Biochemist: The target is an ankyrin from Tuberaceae: MGRIGALKILLERPDIDVNVENQKQESPLQHLLGKGDEATLRALLQDKRVDVNRPSKNGRAPIHEAIRRNRTIILGMLMEDSRINVNSVGHGGWAPLHLAIRMRNDKAFHMALEHPDINVNAQDESGQTPLHFAVRWEVAHMLVALVKRRDVKFDLTNIFGRTAFKYAVESGQVELAQLFPPDAGRV

The starting binder is: MLKEIFKKLFDYMKENMPEEYEWAKKEKDELLESGKVTEEKLKRFAKSIIGLIKEYEEEKEDQ

This is the structural model for those sequences.
């Protein structure tokens, strides 16, 4: 109550910069996300002046930080917010699905996958899609979820000229290769 | 230049991320052997490895 009450008083001021960074170059949103302070962050998000996509010093958007820190409830708040860019890219050109797969974060993966604006075919700096990531990091259950998507593209190639299927075959990952539909990436 | 960048990245990965080093070295060798390598592809691969290293370093700092 005291922290939220103090925040609401500050937010009544129309001239305040609600995105002002502290000495660690954290916006209030990033600071509360790092602490896992769900109640105060929920109150902050009511203010339309909040930049819900403002990267931290490390260049991470809030949605990426929520995935990396496994802040599942905060991730849900961000994904429900109409201002969110659910396809923000971070280090290595990673979109949220790439990061969730790399971290083996099942909840974040499914929350992202089910978001209506998610790009299931995002390519990172090396042209790798979430399918490539599921193969590279050997996460069979996430690969299964991805191949079931009607909007997944099997023909996208990374900078090495390989589809995710070809990558699985050429790397000797027979079990993962068998999870692909019969004509996926064969063209 | 780009060769020096890869040497620094691979030296770091060999010391700190040996499994990722082996993967990255294999991928770079295959790219070079493909006959389809360009300087742009090598730069993109280097950026990808830099990103992977940054994720690794931040995971360590969070622990």
């Amino acid at each position: 109550m005291g922290r939220i009450g103090a925040l609401k008083i500050l937010l009544e001021r129309p001239d305040i910069d609600v995105n002002v960074e502290n000495q660690k170059q954290e916006s209030p949103l990033q600071h509360l996300l790092g602490k896992g302070d769900e109640a105060t962050l929920r109150a902050l998000l009511q203010d339309k002046r909040v930049d819900v996509n403002r990267p931290s010093k490390n260049g991470r958007a809030p949605i990426h930080e929520a995935i990396r820190r496994n802040r599942t409830i905060i991730l849900g708040m961000l994904m429900e917010d109409s201002r969110i860019n659910v396809n923000s890219v971070g280090h290595g050109g990673w979109a949220p699905l790439h990061l969730a797969i790399r971290m083996r974060n099942d909840k974040a993966f499914h929350m992202a996958l089910e978001h209506p604006d998610i790009n299931v075919n995002a390519q990172d700096e090396s042209g790798q899609t979430p399918l490539h990531f599921a193969v590279r990091w050997e996460v069979a259950h996430m690969l299964v979820a991805l191949v079931k998507r009607r909007d997944v593209k099997f023909d996208l190639t990374n900078i090495f000229g390989r589809t995710a299927f070809k990558y699985a075959v050429e790397s000797g990952q027979v079990e993962l290769a068998q999870l692909f539909p019969p004509d996926a990436g064969r063209v | 230049m780009l060769k020096e960048i890869f040497k620094k990245l691979f030296d770091y990965m060999k010391e700190n991320m040996p499994e990722e080093y082996e993967w990255a070295k294999k991928e770079k060798d295959e790219l070079l052997e493909s006959g389809k390598v360009t300087e742009e592809k090598l730069k993109r691969f280097a950026k990808s490895i830099i990103g992977l290293i940054k994720e690794y370093e931040e995971e360590k700092e969070d622990q």

Structural biologist: Every structure and outcome here is a computed prediction; none comes from a binding measurement.

Biochemist: What's the verdict on the first trial, binder swaps E58->Y and E59->K?

Structural biologist: Unfavourable, with weaker predicted binding. In the binder's third helix, E58 forms salt bridges with target R60 and R68, and E59 with target R102. Tyrosine keeps contact but has no charge, while lysine brings positive charge to an arginine-rich patch. Losing those bridges probably outweighs a new one from binder E20 to target R102.

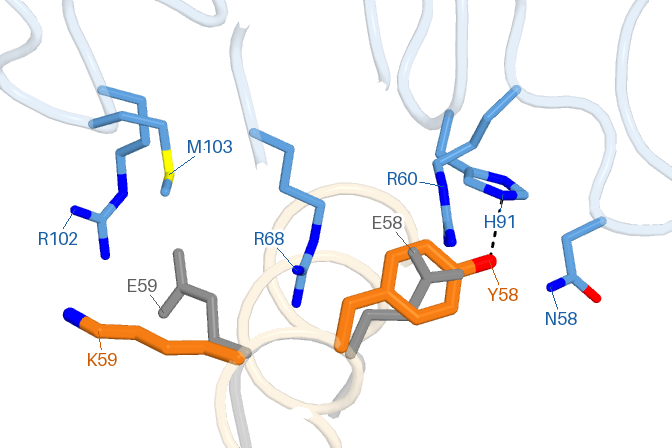
E58->Y and E59->K near target R60, R68 and R102, with old side chains gray, new ones orange and target residues blue. The close-ups each come from a single predicted structure, whose polar contacts are dashed; the text follows the consensus of the predictions, so the two can differ.

Biochemist: How's binding affected by E20->D with K47->R?

Structural biologist: Positively, in the model. In the second helix, E20 only grazes the target, whereas the shorter aspartate forms a salt bridge with target R136. In the third, K47 rests against target E125, and arginine adds a salt bridge there. Either pairing could explain the gain, and both swaps carry forward.

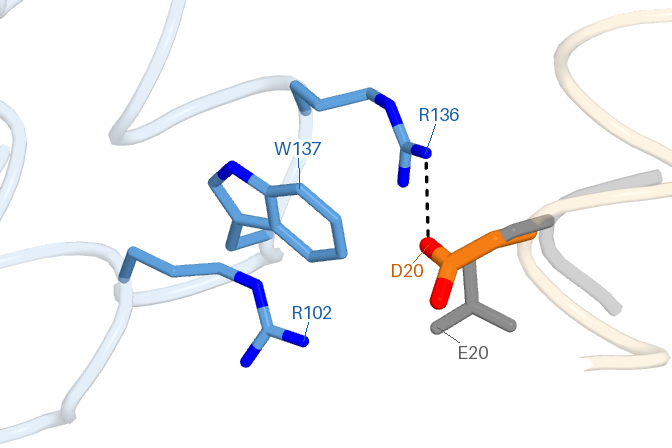
E20->D with target R102, R136 and W137.

Biochemist: I'm curious whether A24->Y with L31->F holds the target more firmly than the best design so far.

Structural biologist: Yes, more firmly, as predicted, so both stay. In the second helix, tyrosine brushes target R136 where alanine had no steady contact, and phenylalanine replaces leucine against target F160, plausibly a good aromatic match. Binder W23 and E27 also gain contact with target Y167, though E27 loses its bridge to target R162.

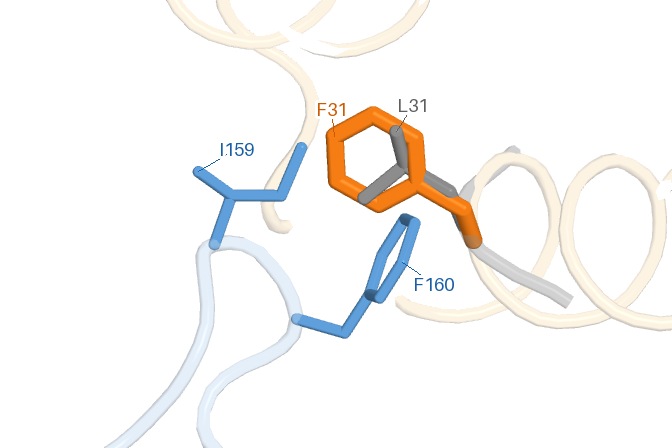
L31->F beside target I159 and F160.

Biochemist: Is the combination of D20->Y, R44->N and D62->Y expected to enhance or reduce affinity?

Structural biologist: It's expected to reduce it greatly. The tyrosines give up salt bridges to target R136 and R68, although Y20 finds target R102 and W137. In the third helix, R44 hydrogen-bonds to the backbone of target E125 and lies against target I159; the short asparagine does neither. The blame could be shared.

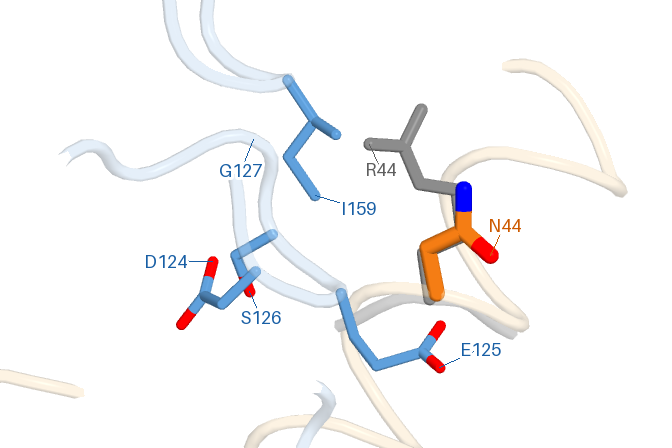
R44->N near target E125, S126 and I159.

Biochemist: What do E27->Q and R44->Q do to affinity?

Structural biologist: They lower it, by prediction. In the second helix, Q27 trades glutamate's contacts with target F160 and Y167 for a hydrogen bond to target R162. Q44 keeps the backbone hydrogen bond but fits less closely against target E125, and lacks the positive charge that may suit this acidic loop.

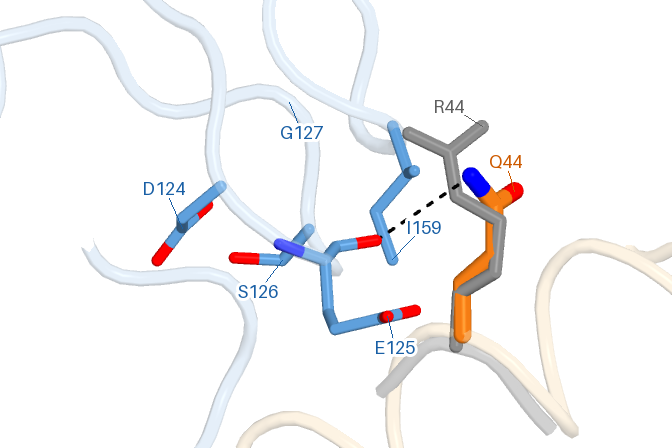
R44->Q near target D124, E125 and I159.

Biochemist: Claim: the variant with R44->E and K54->W binds about as well as the best design so far. True or false?

Structural biologist: False; it's predicted to bind far worse. The model can't place it reliably, so there are no new contacts to read. Glutamate might be repelled by target D124 and E125, or tryptophan might be too bulky where K54 meets target H91.

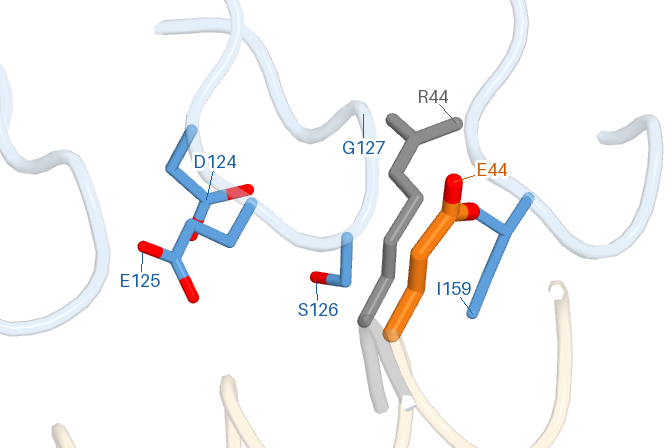
R44->E with target D124, E125 and S126.

Biochemist: What's the verdict on M1->S, V37->A and E58->D?

Structural biologist: Favourable: predicted binding improves, and all three are kept. Binder positions 1 and 37 sit in loops, without steady target contact before or after. Aspartate keeps the salt bridge to target R60 and loses the bonds to target R68 and H91, but escapes the like charge of target E65. That relief may help, though the swap isn't tested alone.

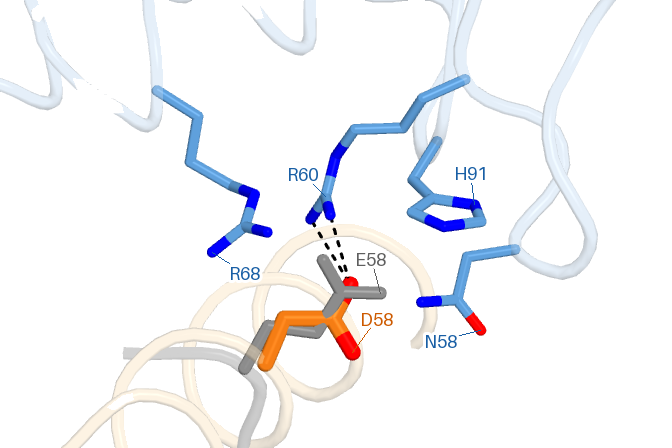
E58->D among target N58, R60, R68 and H91.

Biochemist: How's binding affected by E27->L with E61->A?

Structural biologist: It isn't, really, in the prediction, so neither is adopted. Leucine still leans on target F160 but loses glutamate's hydrogen bond to target Y167, suggesting that bond is dispensable. Binder position 61 makes no steady contact either way.

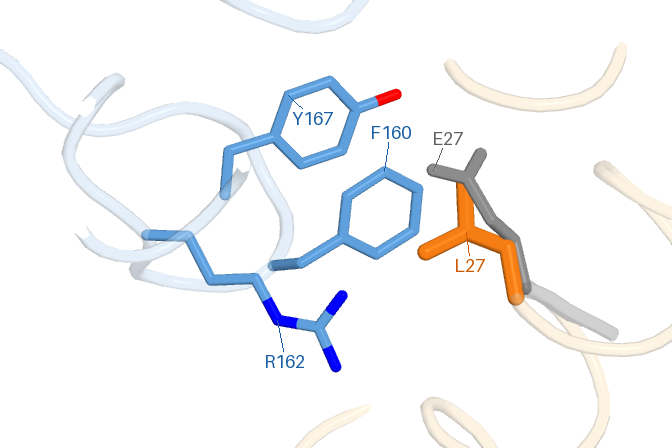
E27->L near target F160, R162 and Y167.

Biochemist: Do F31->I, F45->Y and D62->E leave the target more firmly bound?

Structural biologist: No, less firmly, the model says. I31 still meets target F160. In the third helix, F45 covers target I159 and F160, but tyrosine keeps only F160. E62 adds a bridge to target R69 yet approaches the negative target E65. Poorer nonpolar packing or charge repulsion could be responsible.

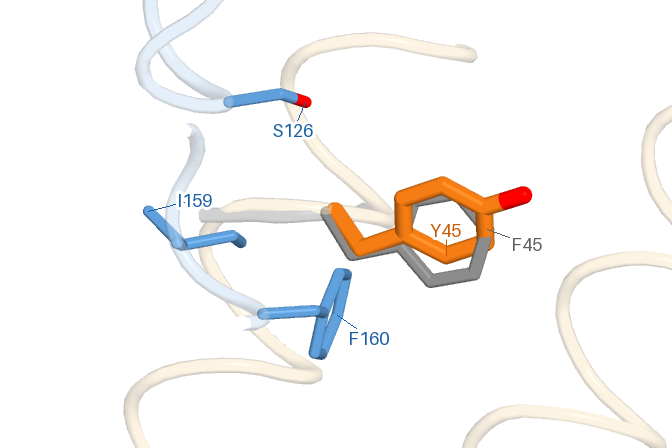
F45->Y beside target S126, I159 and F160.

Biochemist: Should F31->L, R44->Q and F45->T enhance or reduce affinity?

Structural biologist: They're expected to reduce it sharply. L31 still touches target F160, but Q44 loses the backbone hydrogen bond to target E125, and the small threonine hardly reaches target I159 and F160. Stripping the cover from that hydrophobic pair is a likely contributor.

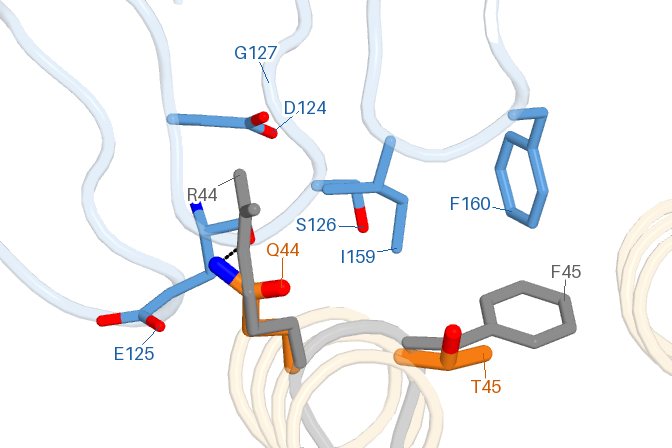
R44->Q and F45->T with target E125, I159 and F160.

Biochemist: What do R47->K and G51->Q do to affinity?

Structural biologist: They lower the computed affinity. Lysine retains the salt bridge to target E125. G51, in the third helix, only skims target H91 and G92; glutamine presses against both and target W94, while binder R44, L52 and K54 lose packing contacts. I'd infer that the added bulk displaces its neighbours.

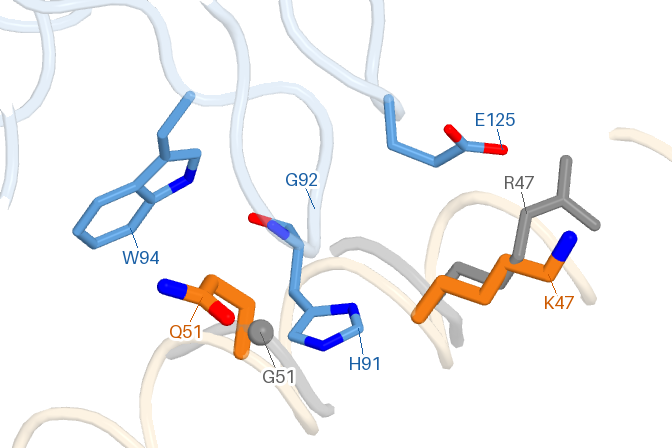
G51->Q and R47->K with target H91, G92, W94 and E125.

Biochemist: Claim: R44->Q, D58->N and E59->A together leave binding about equal. True or false?

Structural biologist: False; predicted binding is worse. Q44 keeps arginine's contacts here. N58 stays against target R60 without the salt bridge, and A59 gives up the bridge to target R102 and contact with target M103. Every swap removes a charge, suggesting that touching alone isn't enough.

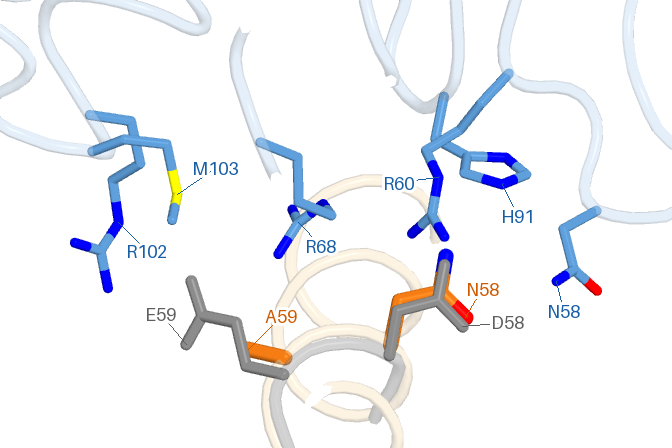
D58->N and E59->A near target R60, R102 and M103.

Biochemist: What's the verdict on F45->Y, K54->A and D58->Y?

Structural biologist: Unfavourable, with weaker modelled binding. Y45 keeps target I159 and F160 this time, and A54 still meets target H91. Y58 spreads across target N58, R60, R68 and H91 but forfeits the salt bridge to R60. As in the first trial, broad contact may be a poor substitute for charge.

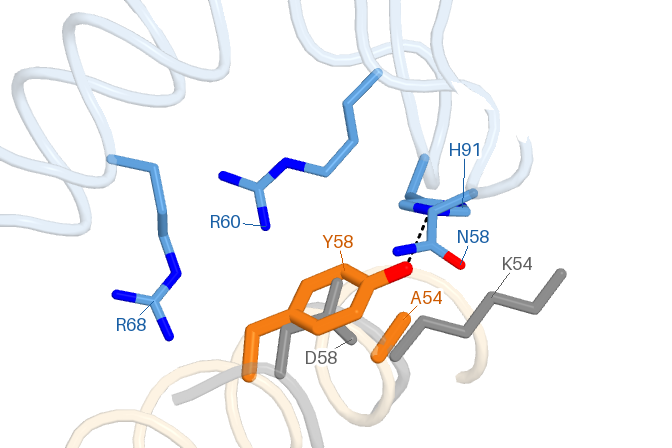
D58->Y and K54->A with target N58, R60, R68 and H91.

Biochemist: How's binding affected by W23->T, Y24->F and S48->T?

Structural biologist: Very negatively, in the model. In the second helix, W23 lies across target R136, Y167 and S171 and hydrogen-bonds to Y167; threonine scarcely reaches R136. Binder D20 also loses its bridge to R136, though binder E27 gains one. F24 keeps tyrosine's contact, and T48 extends serine's hydrogen bonding to target S126, so the missing tryptophan is my main suspect.

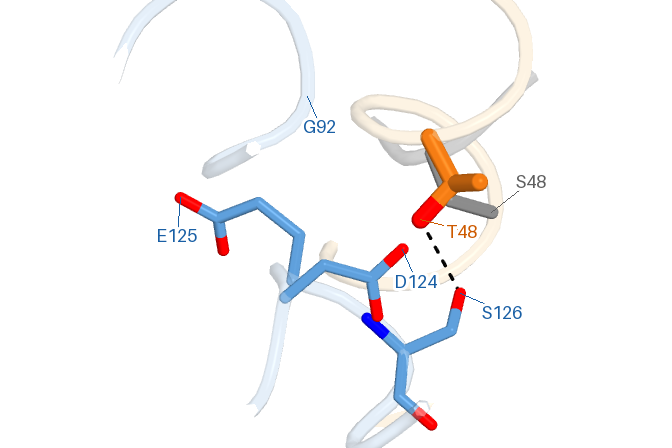
S48->T near target D124, E125 and S126.

Biochemist: Do E27->L and S48->A hold the target more firmly than the best design so far?

Structural biologist: No, about as firmly by prediction, so they aren't kept. Leucine again retains target F160 and lets go of target Y167, while alanine drops the hydrogen bond to target S126. Neither hydrogen bond looks essential.

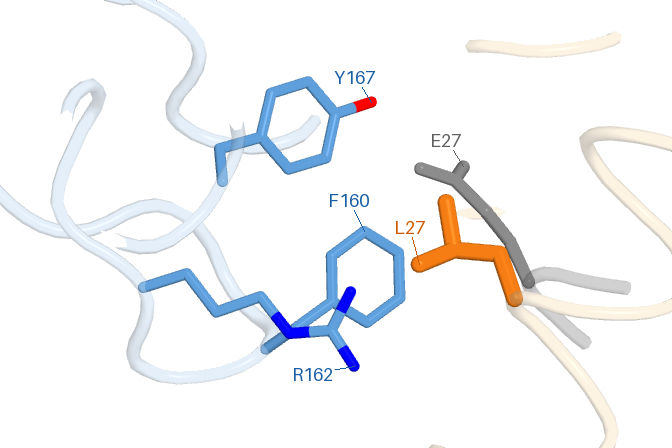
E27->L with target F160, R162 and Y167.

Biochemist: Which design is best overall?

Structural biologist: The one from the seventh trial, carrying M1->S, E20->D, A24->Y, L31->F, V37->A, K47->R and E58->D. It's predicted to bind far better than the start, with a confidently modelled interface.

Its sequence is: SLKEIFKKLFDYMKENMPEDYEWYKKEKDEFLESGKATEEKLKRFARSIIGLIKEYEDEKEDQ

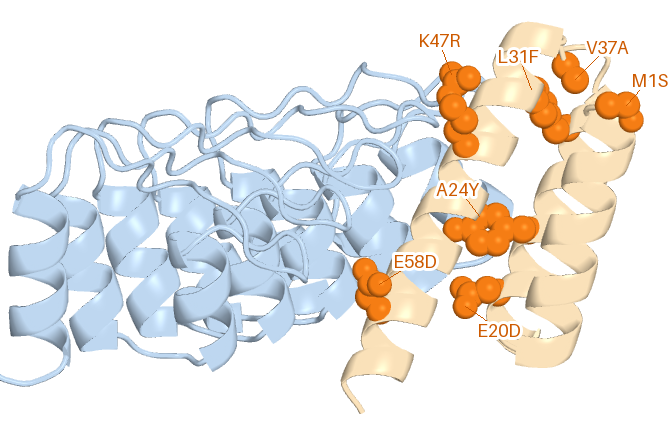
The whole final complex, with the target pale blue, the binder pale orange and side chains that differ from the start as orange spheres.

Biochemist: So what does this target want from a binder?

Structural biologist: The predictions favour matched charges around a nonpolar core, though swaps always come in groups, so individual roles are inferred. They favour acids facing the target's arginines: binder D20 at R136, E55 and D58 at R60, E59 at R102 and D62 at R68. Binder R44 and R47 suit the target's acidic E125 loop.

For packing, they favour binder F31 and F45 on the target's I159 and F160 patch, with W23 and Y24 at target R136 and W23 reaching target Y167. Binder L52 sits against target W94 and W137, though it is never varied. Binder position 27 appears to tolerate leucine, and 48 alanine.

They argue against replacing R44, shrinking W23 or F45, adding bulk at G51, removing the binder's paired acids, or lengthening those at 58 and 62 toward target E65.